# Substitutions in a nanobody designed against a YafQ family toxin

The target was a type II toxin-antitoxin system YafQ family toxin from Lacticaseibacillus.

Target sequence: MSLLKLKYTHSAKKQLKKINLSSEDKDCLEKCLDSLCVGKELPKRYHDHSLSGNWINHREFHLRPNLLVIYSIDGEELILTVVAVGRHHNLLGI

Starting nanobody (numbered sequentially, not by an antibody scheme): EVQLVESGGGVVQPGGSLRLSCVASRITSYINMIAWYRQTPGNQRDWLATITVHGRTSYADSVKGRFTVSRDNAKNTVYLQMNSLRPEDTALYYCRDPVESYWGQGTLVTVSS

All structures and binding outcomes here were predicted by computation, and none was measured.

## Trial 1: Ser58Ala

Ser58, in the binder's CDR2, rested against the target's Leu3. With Ser58Ala, binding was predicted to hold about steady versus the starting design. Alanine kept the Leu3 contact, suggesting that the serine hydroxyl added little at this stage. The starting design remained the best so far.

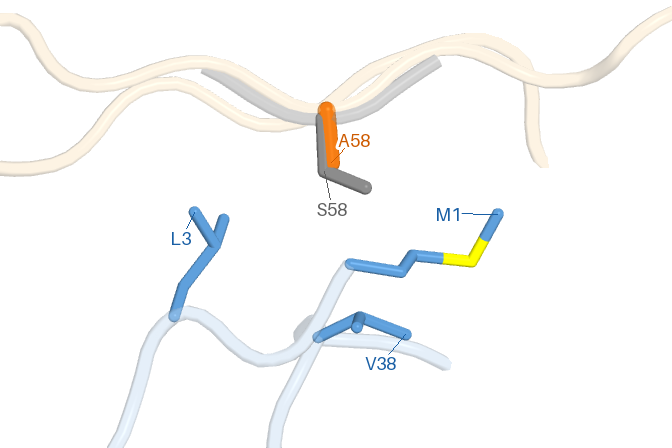
Ser58Ala beside the target's Met1, Leu3 and Val38, with the old side chain in gray, the new one in orange and target residues in blue. In every panel, a dashed line is a polar contact in that particular model; the text counts only contacts that most of the models share.

## Trial 2: Ser58Asn and Arg96Pro

The binder's Ser58 touched the target's Leu3, while Arg96, in CDR3, lay against the target's Glu41 and hydrogen-bonded to the Gly39 backbone. For the variant with Ser58Asn and Arg96Pro, binding was expected to be far weaker than the starting design's. The binder could not be placed reliably on the target. Proline lacks arginine's hydrogen-bond donors and constrains the backbone, but asparagine could also have contributed. Neither was kept.

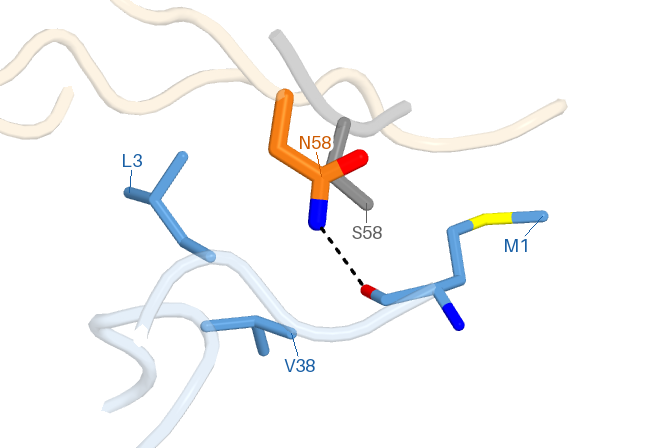
Ser58Asn with the target's Met1, Leu3 and Val38.

## Trial 3: Thr50Leu and Glu100Asp

Thr50, in CDR2, sat against the target's Leu3 and Val38 and hydrogen-bonded to the Val38 backbone. Glu100, in CDR3, only grazed the target's Arg59. The predicted outcome of Thr50Leu with Glu100Asp was a large loss of target engagement relative to the starting design. No trustworthy complex emerged. Removing the threonine hydroxyl was a plausible cause, though this trial could not separate the two substitutions, and both were dropped.

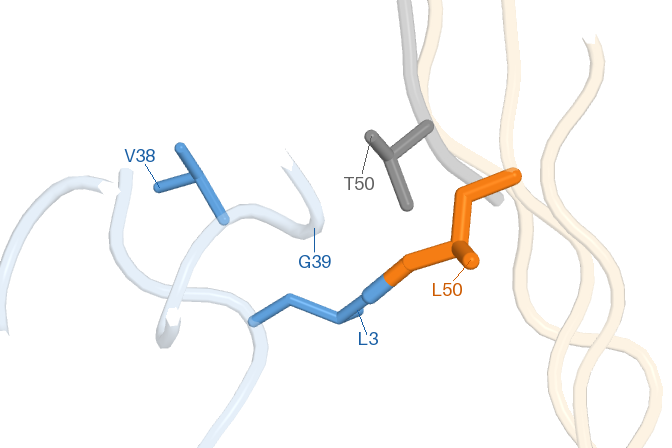
Thr50Leu with the target's Leu3, Val38 and Gly39.

## Trial 4: Glu100Lys

This trial reversed the charge of the binder's Glu100, which made only faint contact with the target's Arg59. Here Glu100Lys raised predicted binding over the starting design. Lysine hydrogen-bonded to the target's Asn57, and the binder's Asn32 gained a hydrogen bond to the target's Glu76. The longer side chain may have reached a partner that glutamate did not use. This variant became the best design so far.

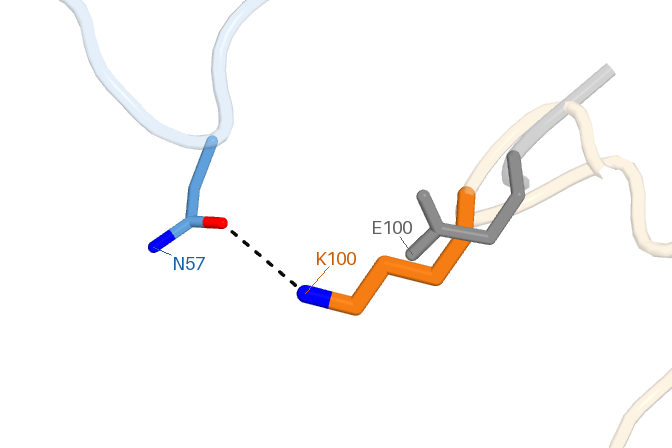
Glu100Lys with the target's Asn57.

## Trial 5: Met33Val

Met33, in CDR1, leaned on the target's Leu4. With Met33Val, binding was predicted to deteriorate sharply versus the best design so far. Valine only brushed the target's Leu4 and Leu78. The binder's Asn32 and His54 lost their hydrogen bonds to the target's Glu76, and His54 also came away from Leu78. A short, branched side chain probably could not fill the space that flexible methionine occupied, so Met33 stayed.

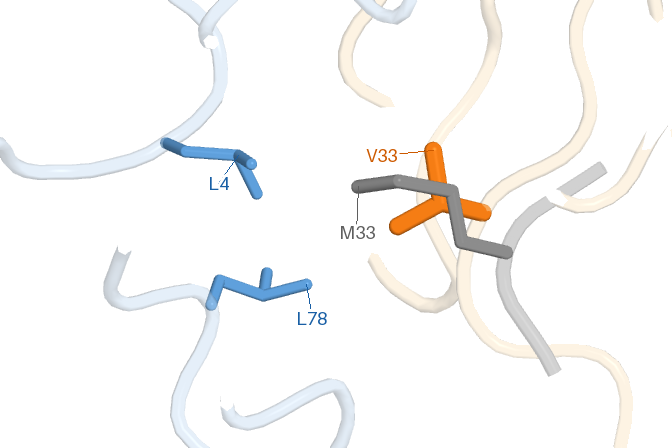
Met33Val with the target's Leu4 and Leu78.

## Trial 6: Thr50Leu

The binder's Thr50, which touched the target's Leu3 and Val38 and bonded to the Val38 backbone, was now changed on its own. For the Thr50Leu variant, binding was expected to be far weaker than that of the best design so far.

Leucine kept Leu3 but lost both interactions with Val38. The binder's Asn32 lost its bond to the target's Glu76, and Pro98 left the target's Gly39, although the binder's Ser101 gained a hydrogen bond to the target's Arg59. The site appeared to need threonine's compact shape as well as its hydroxyl. The substitution was discarded, and it alone could have accounted for the loss in trial 3.

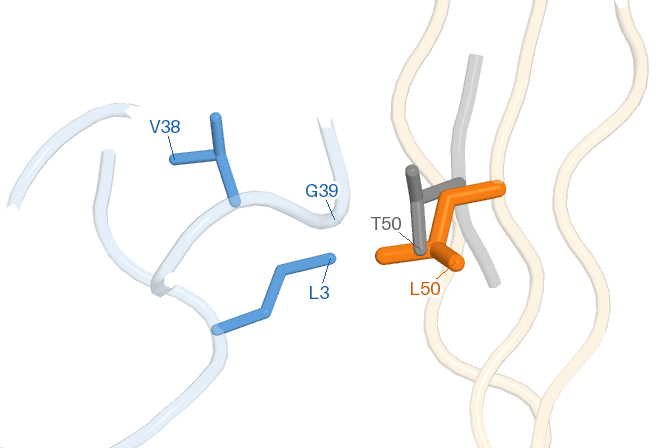
Thr50Leu with the target's Leu3, Val38 and Gly39.

## Trial 7: His54Asn

His54, in CDR2, hydrogen-bonded to the backbone of the target's Glu76 and lay against Leu78. The predicted outcome of His54Asn for target engagement was essentially no change from the best design so far. Asparagine lost the bond and only skimmed Leu78. The binder's Asn32 also lost its Glu76 bond, while framework Arg45 gained a salt bridge with the target's Glu41. Either the histidine contacts mattered little or the bridge offset them. His54 was retained.

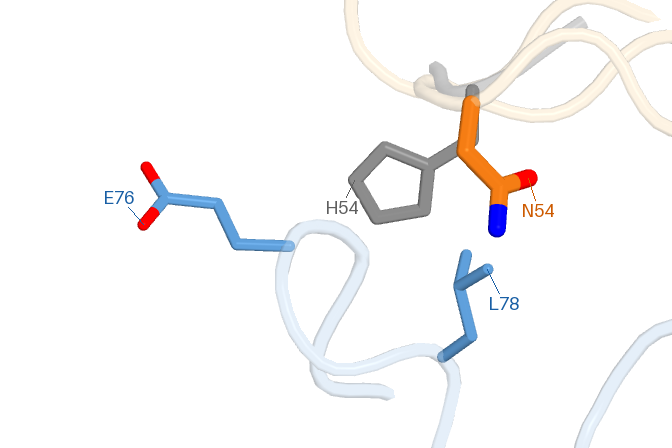
His54Asn with the target's Glu76 and Leu78.

## Trial 8: Arg56Lys

Arg56, in CDR2, lay along the target's Leu3 and hydrogen-bonded to the Ser2 backbone. Here Arg56Lys kept predicted binding about level with the best design so far. Lysine preserved the Leu3 contact without the bond, and the binder's Ser58 gained a hydrogen bond to the target's Met1 backbone. Either long side chain could apparently cover Leu3. The substitution was not adopted.

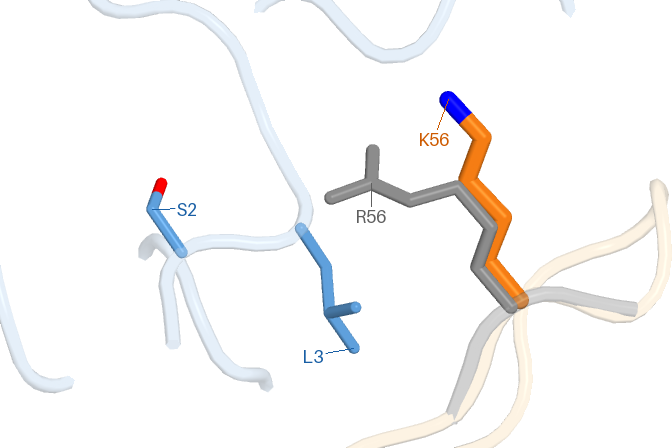
Arg56Lys with the target's Ser2 and Leu3.

## Trial 9: Thr52Ser

Thr52, in CDR2, touched the target's Leu3 and Leu78. With Thr52Ser, binding was predicted to deteriorate versus the best design so far. Serine kept Leu78 but lost Leu3. Because serine is threonine without its methyl group, the loss suggested that this nonpolar bulk helped span the two leucines. Serine was not kept.

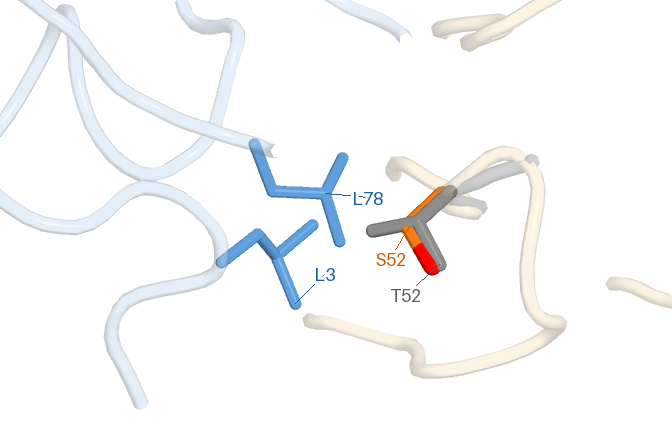
Thr52Ser with the target's Leu3 and Leu78.

## Trial 10: Asn32Asp and Ser101Glu

Asn32, in CDR1, rested on the target's Gly75 and hydrogen-bonded to Glu76. Ser101, in CDR3, lightly touched the target's Arg59. For the variant with Asn32Asp and Ser101Glu, binding was expected to be weaker than that of the best design so far.

Asp32 stayed on Gly75 but placed a negative charge beside Glu76. Glu101 formed a salt bridge with Arg59 and a hydrogen bond to the target's Ser50, and the binder's Arg45 bridged to the target's Glu41. Repulsion at Glu76 may have outweighed these gains, though neither substitution was tested alone. Both were dropped.

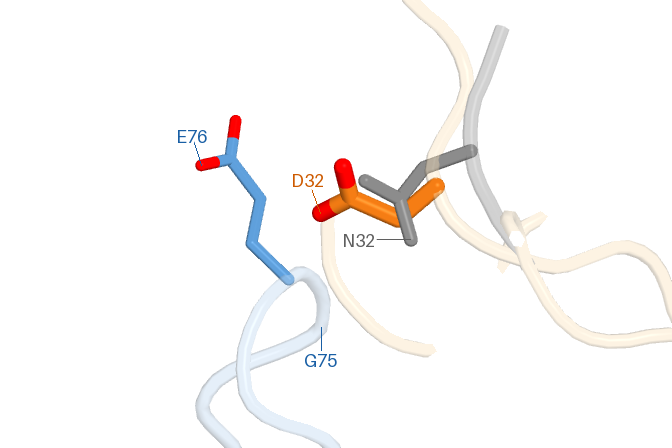
Asn32Asp with the target's Gly75 and Glu76.

## Trial 11: Pro98Phe

Pro98, in CDR3, touched the target's Gly39. The predicted outcome of Pro98Phe for target engagement was an improvement on the best design so far. Phenylalanine kept Gly39 and also reached the target's Leu36, in a helix, and Ile73, in a strand. Its broad ring probably covered nonpolar surface beyond proline's reach.

Elsewhere, the binder's Arg45 bridged to the target's Glu41, and its Ser58 and Ser101 hydrogen-bonded to the target's Met1 backbone and Ser50, respectively. The binder's Tyr37 lost its bond to the Glu41 backbone, and Val99 left Ile73. Pro98Phe was carried forward with Glu100Lys.

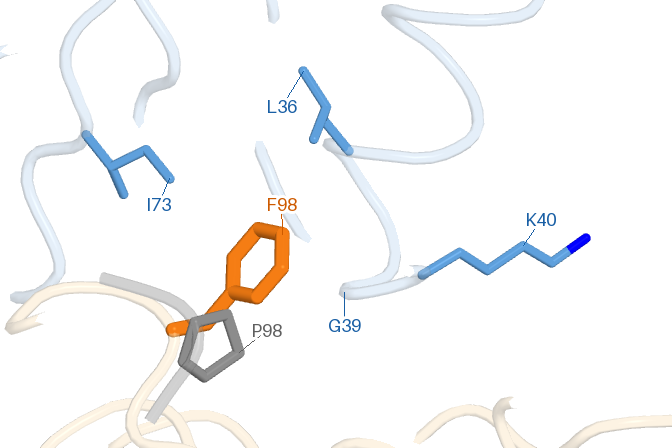
Pro98Phe with the target's Leu36, Gly39, Lys40 and Ile73.

## Trial 12: Arg56Lys

In the updated binder, Arg56 still touched the target's Leu3 and bonded to the Ser2 backbone. Here Arg56Lys left predicted binding about steady against the best design so far. Lysine again kept Leu3 and gave up the bond, this time with no gain elsewhere, suggesting that the bond was dispensable. Arg56 stayed.

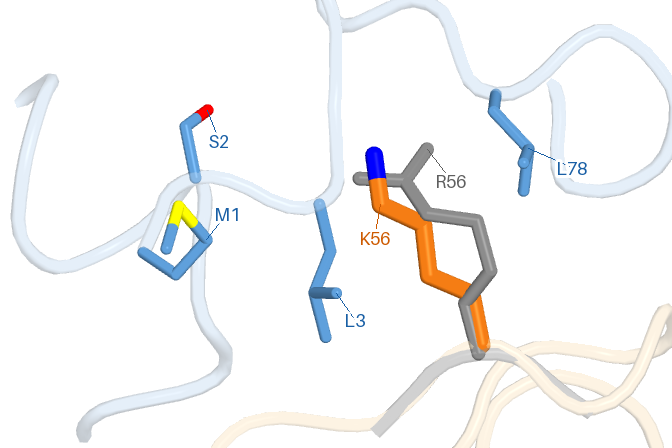
Arg56Lys with the target's Met1, Ser2, Leu3 and Leu78.

## Trial 13: Asn32His and Thr52Val

The binder's Asn32 touched the target's Gly75 and hydrogen-bonded to Glu76, while its Thr52 contacted the target's Leu3 and Leu78. With Asn32His and Thr52Val, binding was predicted to improve over the best design so far.

His32 lay against Gly75 and Glu76 and hydrogen-bonded to both, reaching Gly75 through the backbone. Val52 kept both leucines. The binder's Met33 and Ser58 gained contact with the target's Val38, and Val99 returned to Ile73. Meanwhile, the binder's His54 lost its Glu76 bond and most of its Leu78 contact, and Ser101 lost its bond to the target's Ser50.

Histidine may have fitted the acidic loop more closely, and valine offered threonine's shape with a fully nonpolar surface. The credit could not be divided, and both were carried forward.

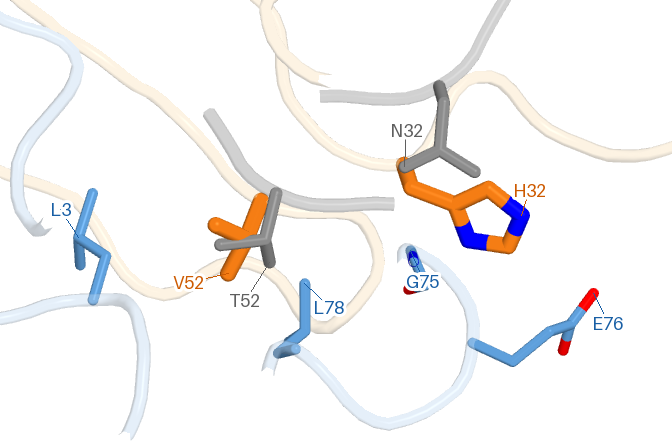
Asn32His and Thr52Val with the target's Leu3, Gly75, Glu76 and Leu78.

## Trial 14: Phe98Leu and Val99Phe

In CDR3, Phe98 covered the target's Leu36, Gly39 and Ile73, and Val99 touched Ile73 and Gly75. For the variant with Phe98Leu and Val99Phe, binding was expected to be far weaker than that of the best design so far.

Leu98 lost Leu36. Phe99 kept Ile73 but traded Gly75 for the target's Arg59, to which its backbone also hydrogen-bonded. The binder's Tyr37 gained contact with the target's Glu41, and Arg96 formed a salt bridge with it. Lost coverage of Leu36, excess bulk at position 99 or both may have been responsible. Neither substitution was kept.

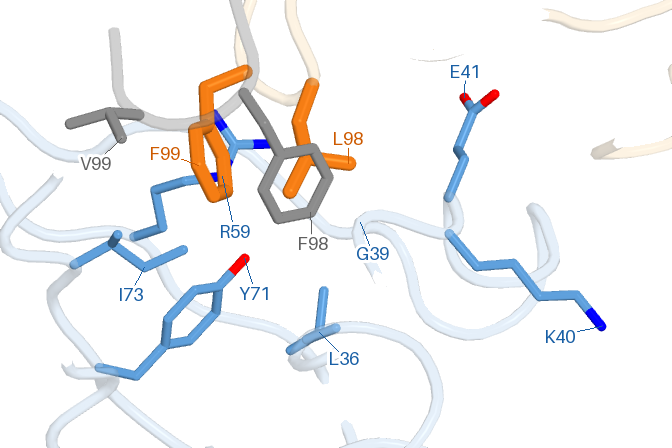
Phe98Leu and Val99Phe with the target's Leu36, Gly39, Lys40, Glu41, Arg59, Tyr71 and Ile73.

## Trial 15: Met33Leu and His54Tyr

The binder's Met33 contacted the target's Leu4 and Val38, while His54 now only grazed the target's Leu78. The predicted outcome of Met33Leu with His54Tyr was a large loss of engagement relative to the best design so far.

Tyr54 settled against Leu78 and bonded to the target's Glu76 backbone, but Leu33 reached only Leu4. The binder's Ser58 also lost Val38, and Val99 lost the target's Ile73. Together with Met33Val, this suggested that branched side chains fitted position 33 poorly, although tyrosine could not be ruled out. Both were discarded.

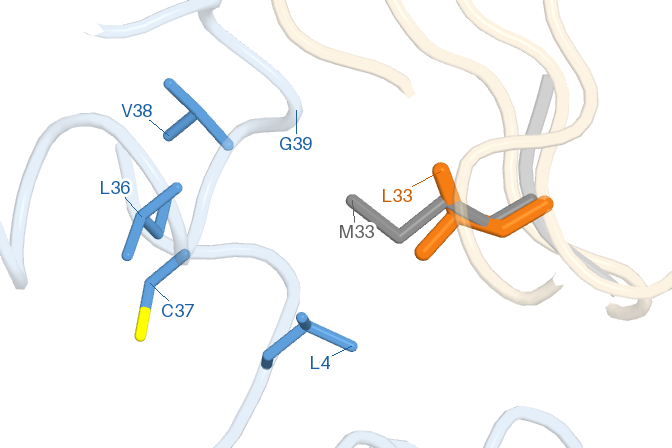
Met33Leu with the target's Leu4, Leu36, Cys37, Val38 and Gly39.

## Trial 16: Thr50Asn

The binder's Thr50 still touched the target's Leu3 and Val38 and bonded to the Val38 backbone. Here Thr50Asn greatly lowered predicted binding versus the best design so far. Asparagine kept the bond and Leu3 but no longer nestled against Val38. The binder's Met33, Trp47 and Ser58 lost Val38 too, with Met33 picking up Leu3. The hydrogen bond was apparently insufficient without threonine's close fit, and Thr50 stayed.

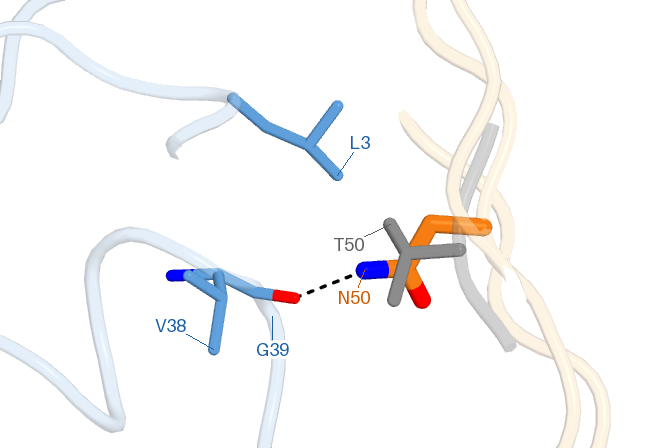
Thr50Asn with the target's Leu3, Val38 and Gly39.

## Trial 17: Met33Trp and Arg56Leu

The binder's Met33 lay against the target's Leu4 and Val38. Its Arg56 touched the target's Leu3 and hydrogen-bonded to the Ser2 and Leu3 backbones. With Met33Trp and Arg56Leu, binding was predicted to deteriorate steeply versus the best design so far. The modelling gave no dependable arrangement of the complex. Tryptophan may have been too bulky for methionine's space, but leucine also removed a charge and hydrogen-bond donors. Neither was adopted.

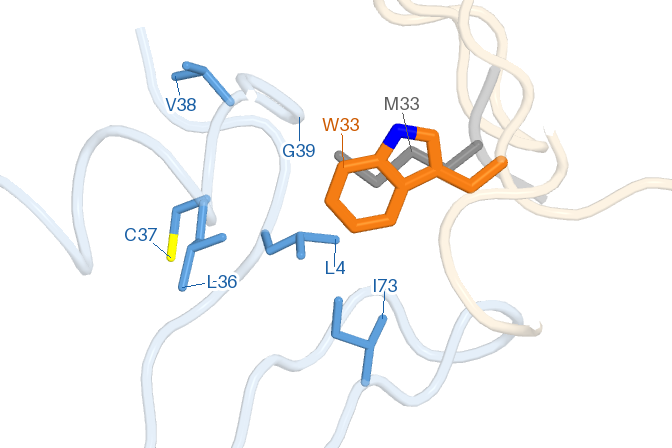
Met33Trp with the target's Leu4, Leu36, Cys37, Val38, Gly39 and Ile73.

## Trial 18: Ser58Lys and Val99Trp

The binder's Ser58 touched the target's Leu3 and Val38 and bonded to the Met1 backbone. Its Val99 contacted the target's Ile73 and Gly75. For the variant with Ser58Lys and Val99Trp, binding was expected to be far weaker than that of the best design so far.

Lys58 touched Met1, Leu3 and Val38 without the bond, and Trp99 kept only Ile73. The binder's Tyr37 gained contact with the target's Glu41 and a bond to its backbone, while Arg45 lost its salt bridge there. Either larger side chain might have shifted the binder, and both were dropped.

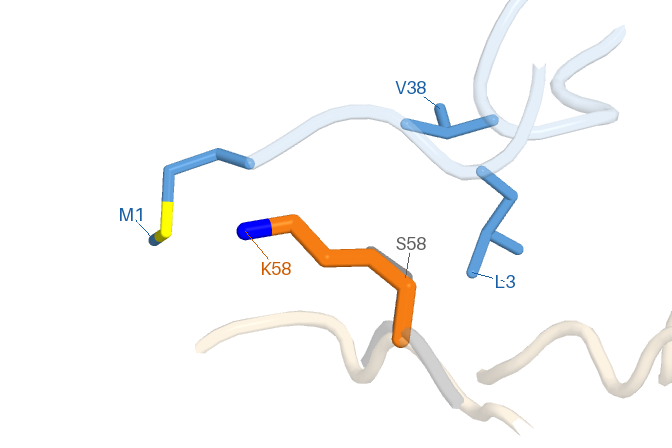
Ser58Lys with the target's Met1, Leu3 and Val38.

## Trial 19: Val99Ile

The binder's Val99, against the target's Ile73 and Gly75, was lengthened by one carbon. The predicted outcome of Val99Ile for engagement was little change from the best design so far. Isoleucine kept Ile73 and lost Gly75, suggesting that the Gly75 contact was not essential. Val99 was retained.

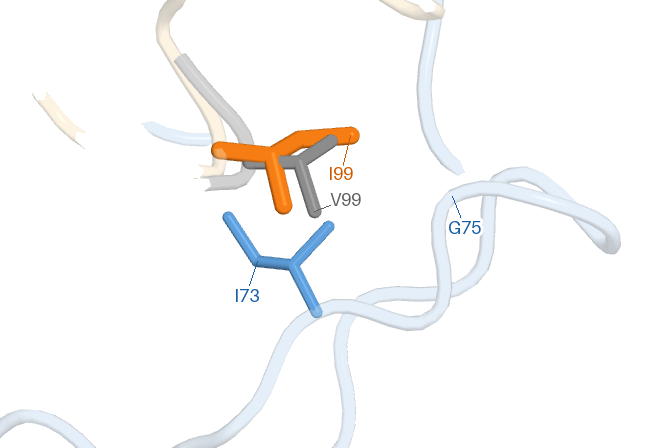
Val99Ile with the target's Ile73 and Gly75.

## The final design

The best design overall came from trial 13 and carried Asn32His, Thr52Val, Pro98Phe and Glu100Lys. It was predicted to bind far better than the start, with a confidently modelled interface.

Final sequence: EVQLVESGGGVVQPGGSLRLSCVASRITSYIHMIAWYRQTPGNQRDWLATIVVHGRTSYADSVKGRFTVSRDNAKNTVYLQMNSLRPEDTALYYCRDFVKSYWGQGTLVTVSS

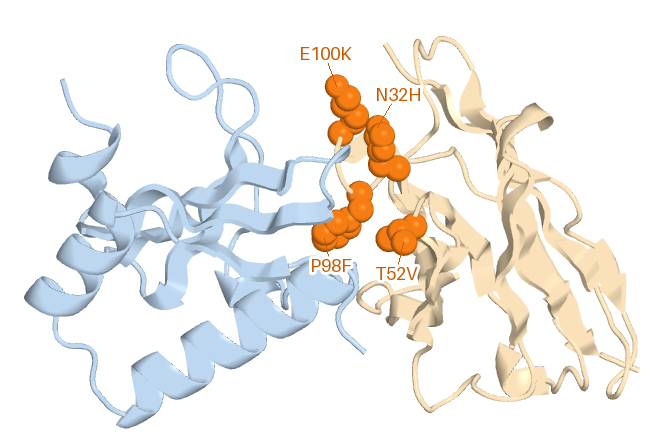
The whole final complex, with the target in pale blue, the binder in pale orange and side chains that differ from the start as orange spheres.

## What this target wants from a binder

The predictions favored a close fit around the target's Leu3, Leu4, Val38 and Leu78. Binder position 50 did best with threonine, which combined nonpolar contact with a hydrogen bond to the Val38 backbone. Position 33 favored flexible methionine, and position 52 a compact, branched threonine or valine. Framework Trp47 also rested on Val38.

In CDR3, the predictions favored phenylalanine at 98 across the target's Leu36, Gly39 and Ile73, with valine or isoleucine at 99. Lysine was preferred to glutamate at 100, though its bond to the target's Asn57 was absent from the final model. Facing the target's Gly75 and Glu76, position 32 appeared to suit a hydrogen-bond donor such as histidine. Binder positions 54, 56 and 58 tolerated asparagine, lysine and alanine, respectively, when tested singly.

The predictions argued against leucine or asparagine at binder position 50, valine at 33 and serine at 52. Paired substitutions also cast doubt on an acid at 32, leucine or tryptophan at 33, proline at 96, larger residues at 58 and aromatics at 99. New hydrogen bonds and salt bridges appeared in several variants predicted to bind worse, so the predictions favored preserving the nonpolar fit before adding polar contacts.